The target is Immunity protein 27 of a polymorphic toxin system from Pseudomonadota: MNRKPNIKEAVLIGNWIEKDGSVIQDSVCEQIQWLIDSYFKLIDVNGNNWSALYKNPDDGSYWELTYPKSHMHGGGPPTLQRISEDEAYNRYNVGSSQ

The starting design is an 87-residue minibinder: NKTEEEIIEEEKEKEFRKIAKEIIDAVEKIISGVDDKKEIKKIAYLGWQKIRRMFNRLPFKNGKLSSKLLEEFENKLKEEVEKKLNQ

This is the structural model for those sequences.
Amino acid sequence: MNRKPNIKEAVLIGNWIEKDGSVIQDSVCEQIQWLIDSYFKLIDVNGNNWSALYKNPDDGSYWELTYPKSHMHGGGPPTLQRISEDEAYNRYNVGSSQ
Amino acid sequence: NKTEEEIIEEEKEKEFRKIAKEIIDAVEKIISGVDDKKEIKKIAYLGWQKIRRMFNRLPFKNGKLSSKLLEEFENKLKEEVEKKLNQ
């Protein structure tokens, strides 16, 4: 689902759904994938737990991508959550050149 | 005697392994020319994202298999990063 978060959305929680015995992504997973591929800018990553910090280029908000259910099929569905600037600076290296 | 479902799942695994190996090889080639540690981590992360998204194209019925496959290639990506950082 190719849409930007509205002003009230602070978290996008992807889920797995089962179809014909197979596990597939839901529409929120598809939205998250579009956001991180086509709209949000990747700022920094944590290679230890595969979390990442993204920035919304239009309003400057920071969003963290995590996999809170990592024991599930395929490492679990993603969650993309808006975090404060202070949290972003505390968890990630935001201060790239410029 | 394997069921049709088991055969399909094995063919999905073979295809997954082939493509994941190509992604790992591509990451290794890209990072070989990169010195910045932050950029190396981002490239490996993007490779990991490509690998995990293969479950959208190759949905498995066996959740243990899909989790095992992801863990295996996560470890291979981490190994490539460690090799690069230790050069």

The target site combines hydrophobic strand residues (L42, V45, W50, A52) with a loop running from Y67 through H73 to the glycines G74 to G76. The target's acidic D37 and D44, and its strand residues W16, S22 and V23, also belong to the site. The binder meets this surface with helix 2, helix 3 and the loop between them. All structures and outcomes are computed rather than measured, with each swap judged by how a prediction rates the interface.

The first design is W48->K/F55->R, both in helix 2. Binder W48 lies against target W50 and Y67, and binder F55 against target G74. Predicted affinity falls sharply, and the starting design remains the running best. The binder can no longer be placed reliably, so there are no new contacts to read. Positive charges may be poorly accommodated where the rings sat, though either swap could be responsible.

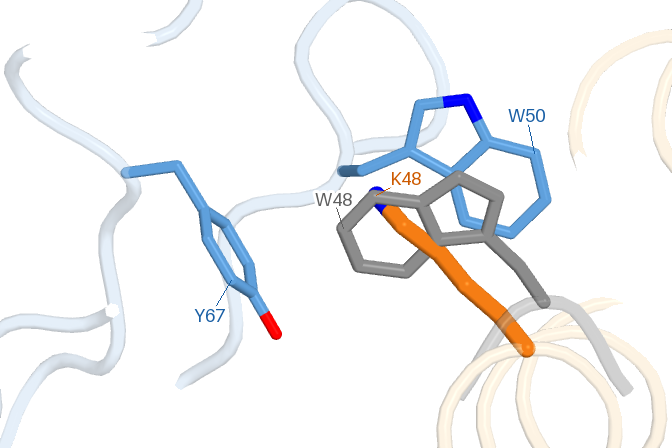
W48->K beside target W50 and Y67, with the old side chain gray, the new one orange and target residues blue. Here and below, any dashes link polar atoms that lie close in one sampled model; the text counts only contacts that most of the models share.

In W48->F/R52->I, the same tryptophan changes along with helix 2 residue R52, which rests on target Y67 and hydrogen bonds to the backbone of G74 and G76. This design ranks far lower. Binder F48 retains the tryptophan's aromatic partners, whereas I52 only grazes target Q33 and G74. The arginine is the likelier loss, since an isoleucine side chain cannot donate hydrogen bonds to the glycine loop.

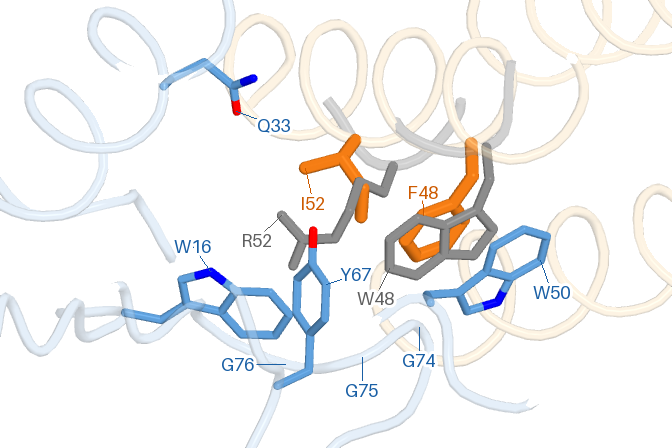
W48->F/R52->I with target W50, Y67 and G74 to G76.

S67->N/L70->F alters helix 3, where the serine hydrogen bonds to the backbone of target M72 and the leucine touches target G74. Predicted affinity rises, and this design becomes the running best. Binder N67 bonds to the backbone of target H71 and G74 and lies against H73, while binder F70 keeps the G74 contact. Elsewhere, binder Y45 gains a hydrogen bond to target Y54. The amide may suit the loop's exposed backbone, and a flat ring can lie close to glycine, but their contributions are not separated.

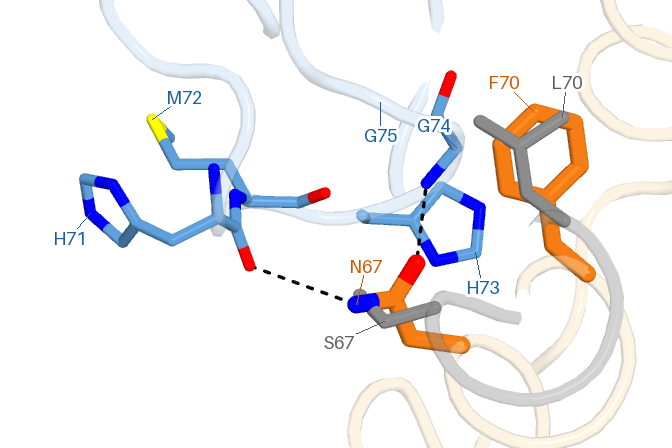
S67->N/L70->F along the target loop from H71 to G75.

The next design carries Y45->H/E74->K. Binder Y45, in helix 2, sits among target L42, V45, W50 and A52 and bonds to Y54, and binder E74, in helix 3, hydrogen bonds to target W50. The predicted effect is neutral, and the swaps are not kept. Binder H45 preserves the bond to target Y54 and much of the packing, while K74 makes no lasting contact. A smaller polar ring can apparently do much of the tyrosine's work.

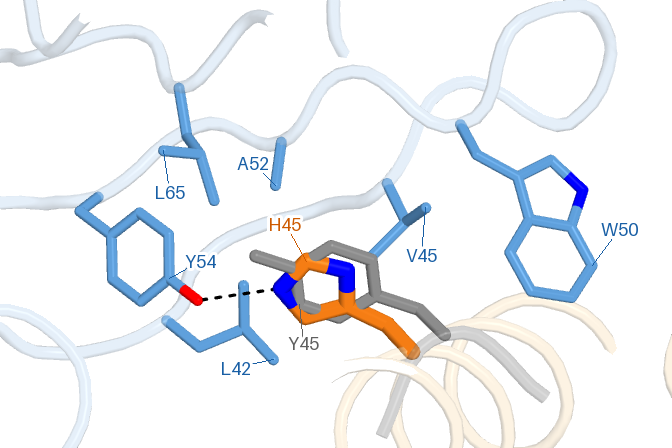
Y45->H among target L42, V45, W50, A52 and Y54.

Y45->W/R53->I pairs a larger ring at that position with a swap of helix 2 residue R53, which touches target Q33 and forms a salt bridge with D37. The design ranks lower than the running best. Binder W45 stays on the hydrophobic patch but bonds to the backbone of target W50 instead of to Y54, and binder I53 merely brushes target Q33. The lost salt bridge is a plausible cause, as is the altered fit of the ring.

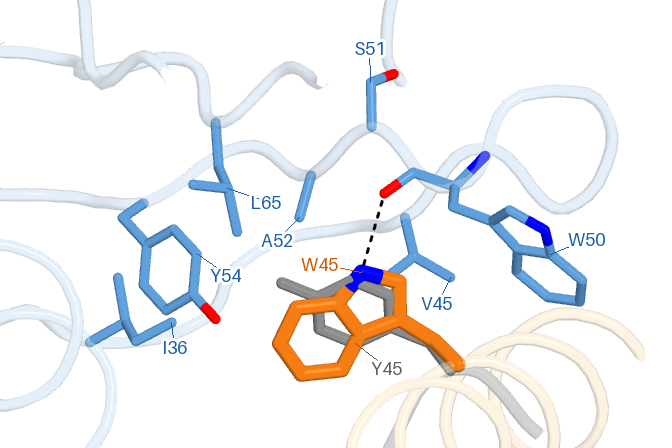
Y45->W with target V45, W50, A52 and Y54.

In R53->M/P59->L, the salt-bridging arginine changes together with P59, late in helix 2, whose backbone hydrogen bonds to target S22. The predicted effect is strongly negative. Binder M53 finds no stable partner, L59 meets target H73, and binder Y45 loses its hold on target Y54. Methionine has much of arginine's length without its charge, which suggests that charge matters here, although the leucine may also shift the binder.

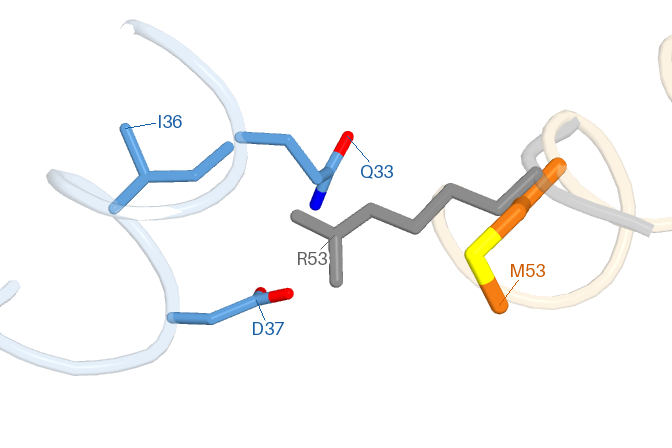
R53->M near target Q33, I36 and D37.

R53->Y/F60->D again replaces the partner of target D37, now alongside helix 2 residue F60, which skims target G21, S22, V23 and H73. The pair is predicted to be harmful. Binder Y53 does not settle against the target, D60 remains peripheral, and the backbone bond to target S22 disappears. Branched, flexible and aromatic replacements of binder R53 all accompany a decline, pointing to the salt bridge without isolating it.

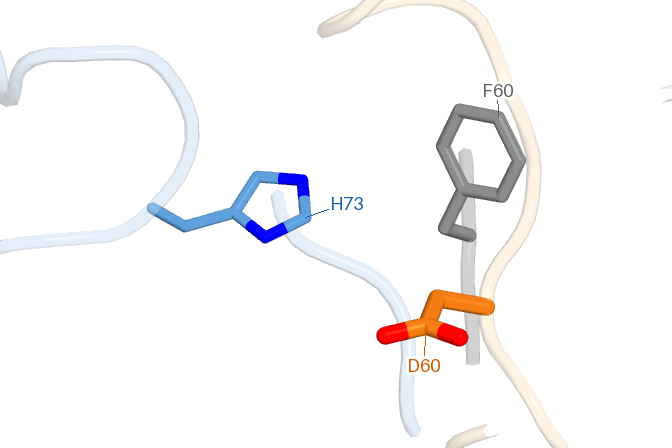
F60->D beside target H73.

Q49->M/F55->D changes a helix 2 glutamine that hydrogen bonds to target Y67 and the phenylalanine covering target H73 and G74. Predicted affinity falls steeply. Binder M49 makes only glancing contact with target I36, L65 and Y67, and binder D55 scarcely reaches target G74. Methionine cannot replace the amide's hydrogen bond, and a short carboxylate is probably a poor neighbor for backbone carbonyls, so both swaps may contribute.

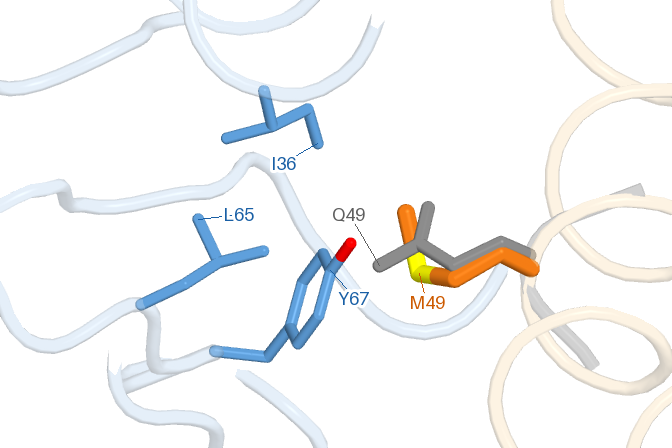
Q49->M with target I36, L65 and Y67.

With R52->A/F70->N, both swaps face the glycine loop. In the running best, binder R52 lies against target W16 and Y67 and bonds to the G74 and G76 backbone, while binder F70 covers target G74. The result ranks much lower. Binder N70 still touches that glycine, but the new alanine has no consistent contact. Removing the arginine's hydrogen bonds is again a likely cause, perhaps compounded by losing the ring.

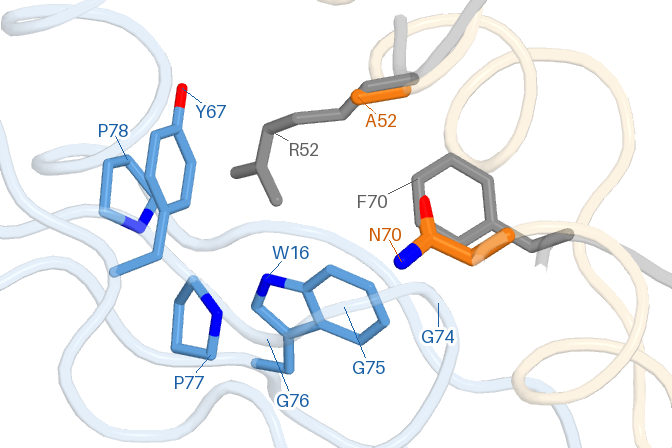
R52->A/F70->N with target W16, Y67 and G74 to P78.

K38->H/L46->Y lies in the early part of helix 2. The lysine touches target D44 and bonds to the backbone of N93, and the leucine just reaches target L42. Predicted affinity is essentially unchanged, so the running best stands. Binder H38 contacts target S96, and binder Y46 rests more fully on target L42. Either the gains offset the losses, or these positions contribute little.

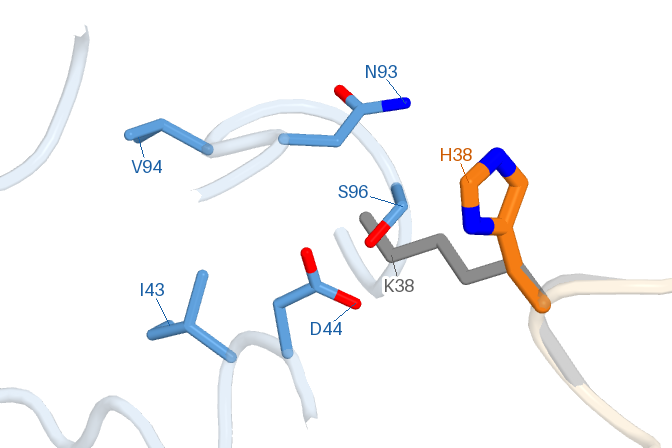
K38->H near target D44, N93 and S96.

R52->V/N67->H replaces the arginine bonded to target G74 and G76 and the asparagine bonded to target H71 and G74. This combination is predicted to be very harmful. Binder V52 holds no contact, and H67 lies against target H73 without the asparagine's backbone bonds. The swaps cannot be ranked against each other, but the loop seems to need well-placed hydrogen bond donors as well as packing.

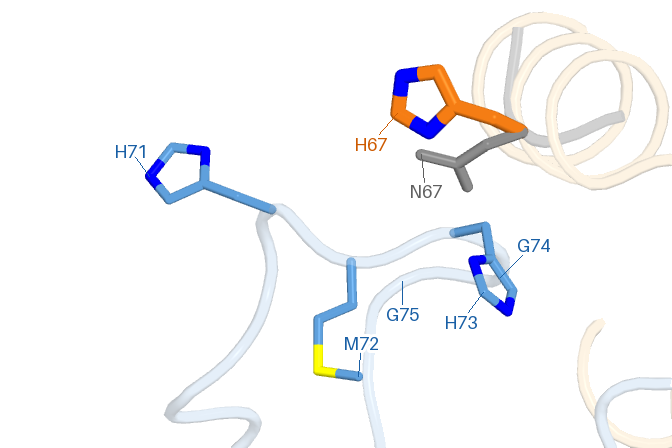
N67->H along target H71 to G75.

K38->Y/L46->F puts aromatic rings in place of the lysine beside target D44 and N93 and the leucine at the edge of target L42. The design ranks level with the running best and is set aside. Binder Y38 hydrogen bonds to target N93 and touches S96, while binder F46 leans on target L42. Both positions appear tolerant, with no evident net reward for added bulk.

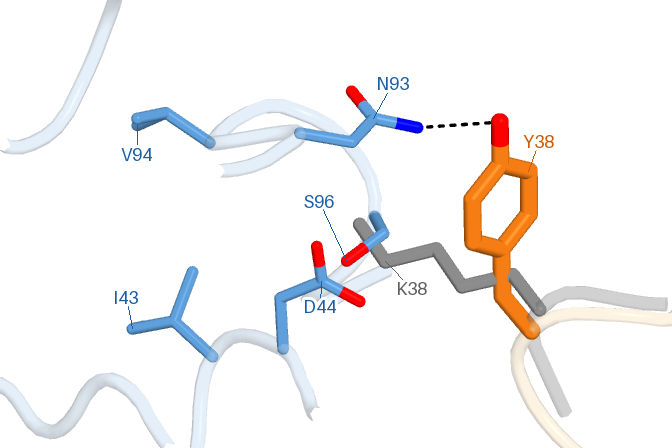
K38->Y near target D44, N93 and S96.

P59->F/G63->P changes the helix 2 proline whose backbone bonds to target S22 and a glycine in the following loop that lightly touches target H73. The predicted effect is positive, and both swaps enter the running best. Binder F59 lies against target S22 and V23, while binder P63 has no persistent contact in this model. The ring probably buries more nonpolar surface, and moving the proline from helix to loop may favor the bound shape, so credit cannot go to either alone.

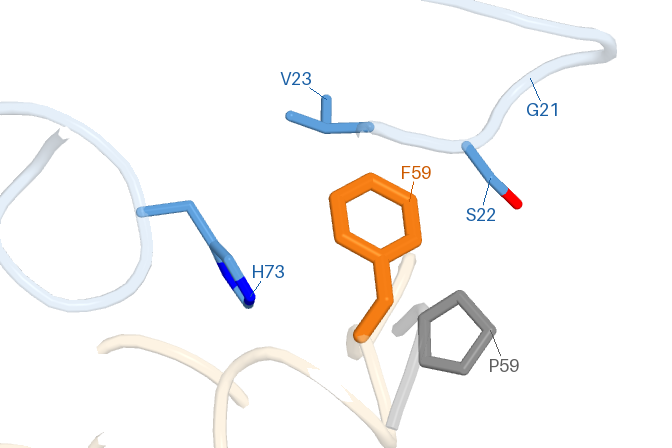
P59->F with target G21, S22, V23 and H73, the old binder superimposed on the new pose.

In K41->R/S66->D, the helix 2 lysine has only marginal contact with target V45, and the loop serine hydrogen bonds to target H73. The design ranks higher and becomes the running best. Binder R41 forms a salt bridge with target D44, lies against V45 and bonds to its backbone, whereas binder D66 hardly engages target H73. A guanidinium group can meet a carboxylate and a carbonyl at once, which may explain the gain, though an effect of the aspartate is not excluded.

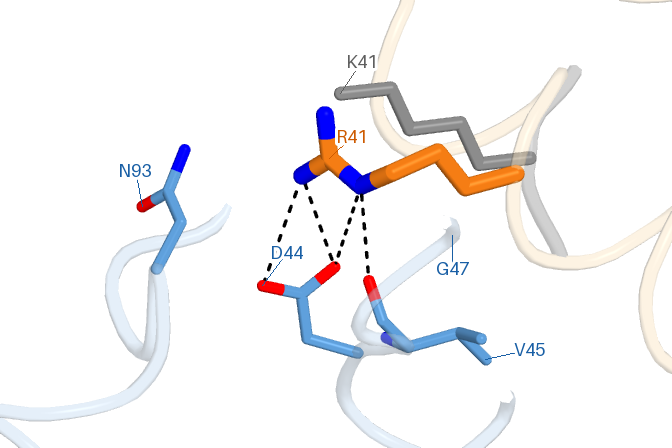
K41->R with target D44, V45, G47 and N93.

W48->N/N56->I replaces the tryptophan against target W50 and Y67 and a helix 2 asparagine that now touches target W16. The pair is predicted to be harmless but brings no advantage and is not kept. Binder N48 still meets target W50, and binder I56 contacts target W16 and G74. A large ring at position 48 thus seems dispensable in this background, although the isoleucine may be compensating.

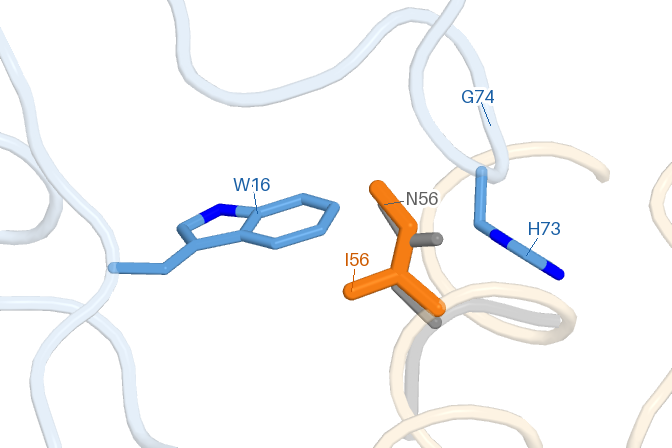
N56->I beside target W16, H73 and G74.

R41->P/E74->L exchanges the arginine engaging target D44 and V45 and the glutamate bonded to target W50. Here predicted affinity falls. Binder P41 only skirts target V45 and G47, binder L74 rests on target W50, and binder K38 loses contact with target D44 and N93. Since an earlier design tolerates losing binder E74, the missing salt bridge or a proline-distorted helix is the likelier explanation.

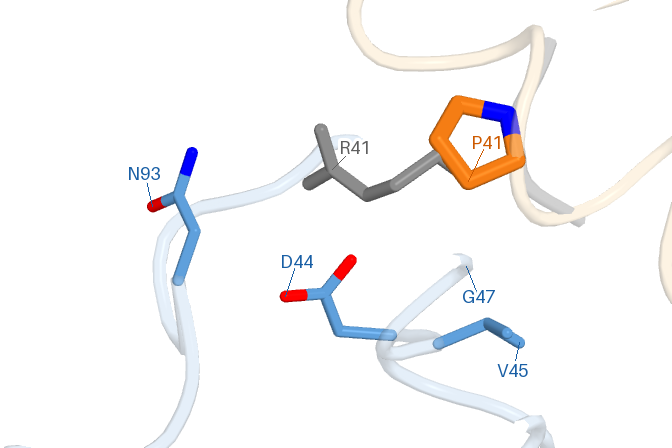
R41->P with target D44, V45, G47 and N93.

E39->Q/F59->Y alters a helix 2 glutamate with no regular target partner and the phenylalanine that now sits among target W16, V23 and H73. The ranking hardly moves, and the running best is retained. Binder Q39 stays out of the interface, and Y59 keeps the same neighbors as the phenylalanine. The ring seems to supply the contact, with the hydroxyl making little difference.

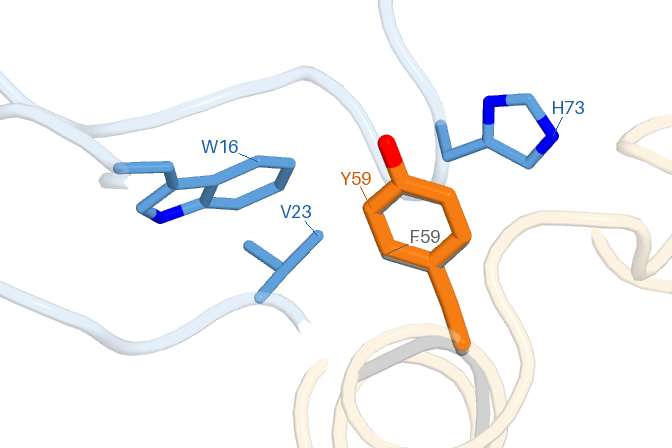
F59->Y among target W16, V23 and H73.

The best design overall carries K41->R/P59->F/G63->P/S66->D/S67->N/L70->F, ranks far higher than the start and has a confidently predicted interface: NKTEEEIIEEEKEKEFRKIAKEIIDAVEKIISGVDDKKEIRKIAYLGWQKIRRMFNRLFFKNPKLDNKLFEEFENKLKEEVEKKLNQ

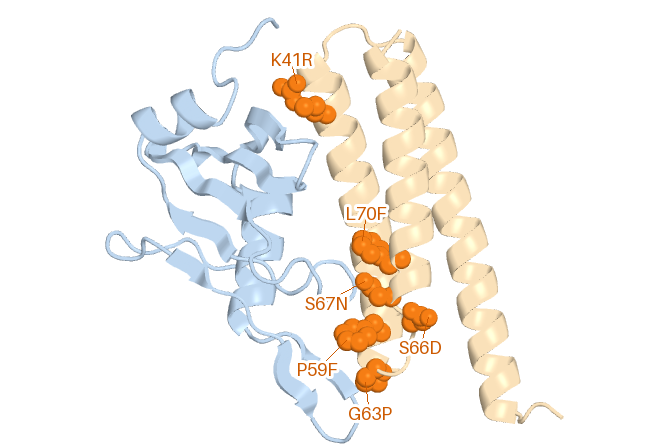
The whole final complex, with the target pale blue, the binder pale orange and side chains that differ from the start as orange spheres.

Because the swaps come in pairs, the preferences of single positions remain inferences. The predictions favor a binder that offers hydrogen bonds to the backbone of the target's glycine loop, through arginine at 52 and asparagine at 67, and covers that loop with phenylalanines at 55 and 70. They also favor arginines at binder positions 41 and 53, opposite target D44 and D37. Binder position 45 suits a ring that can bond to target Y54, either tyrosine or histidine, and position 49 a glutamine directed at target Y67. At binder position 59, phenylalanine or tyrosine fits against target W16, V23 and H73, accompanied by proline at 63 in the binder's loop.

Binder positions 38, 39, 46, 48, 56 and 74 each accept at least one alternative with little predicted change. The swaps to avoid are those that remove binder R52 or R53, put a charge of either sign at 55, or place proline at 41 within the helix, since every design containing one has lower predicted affinity.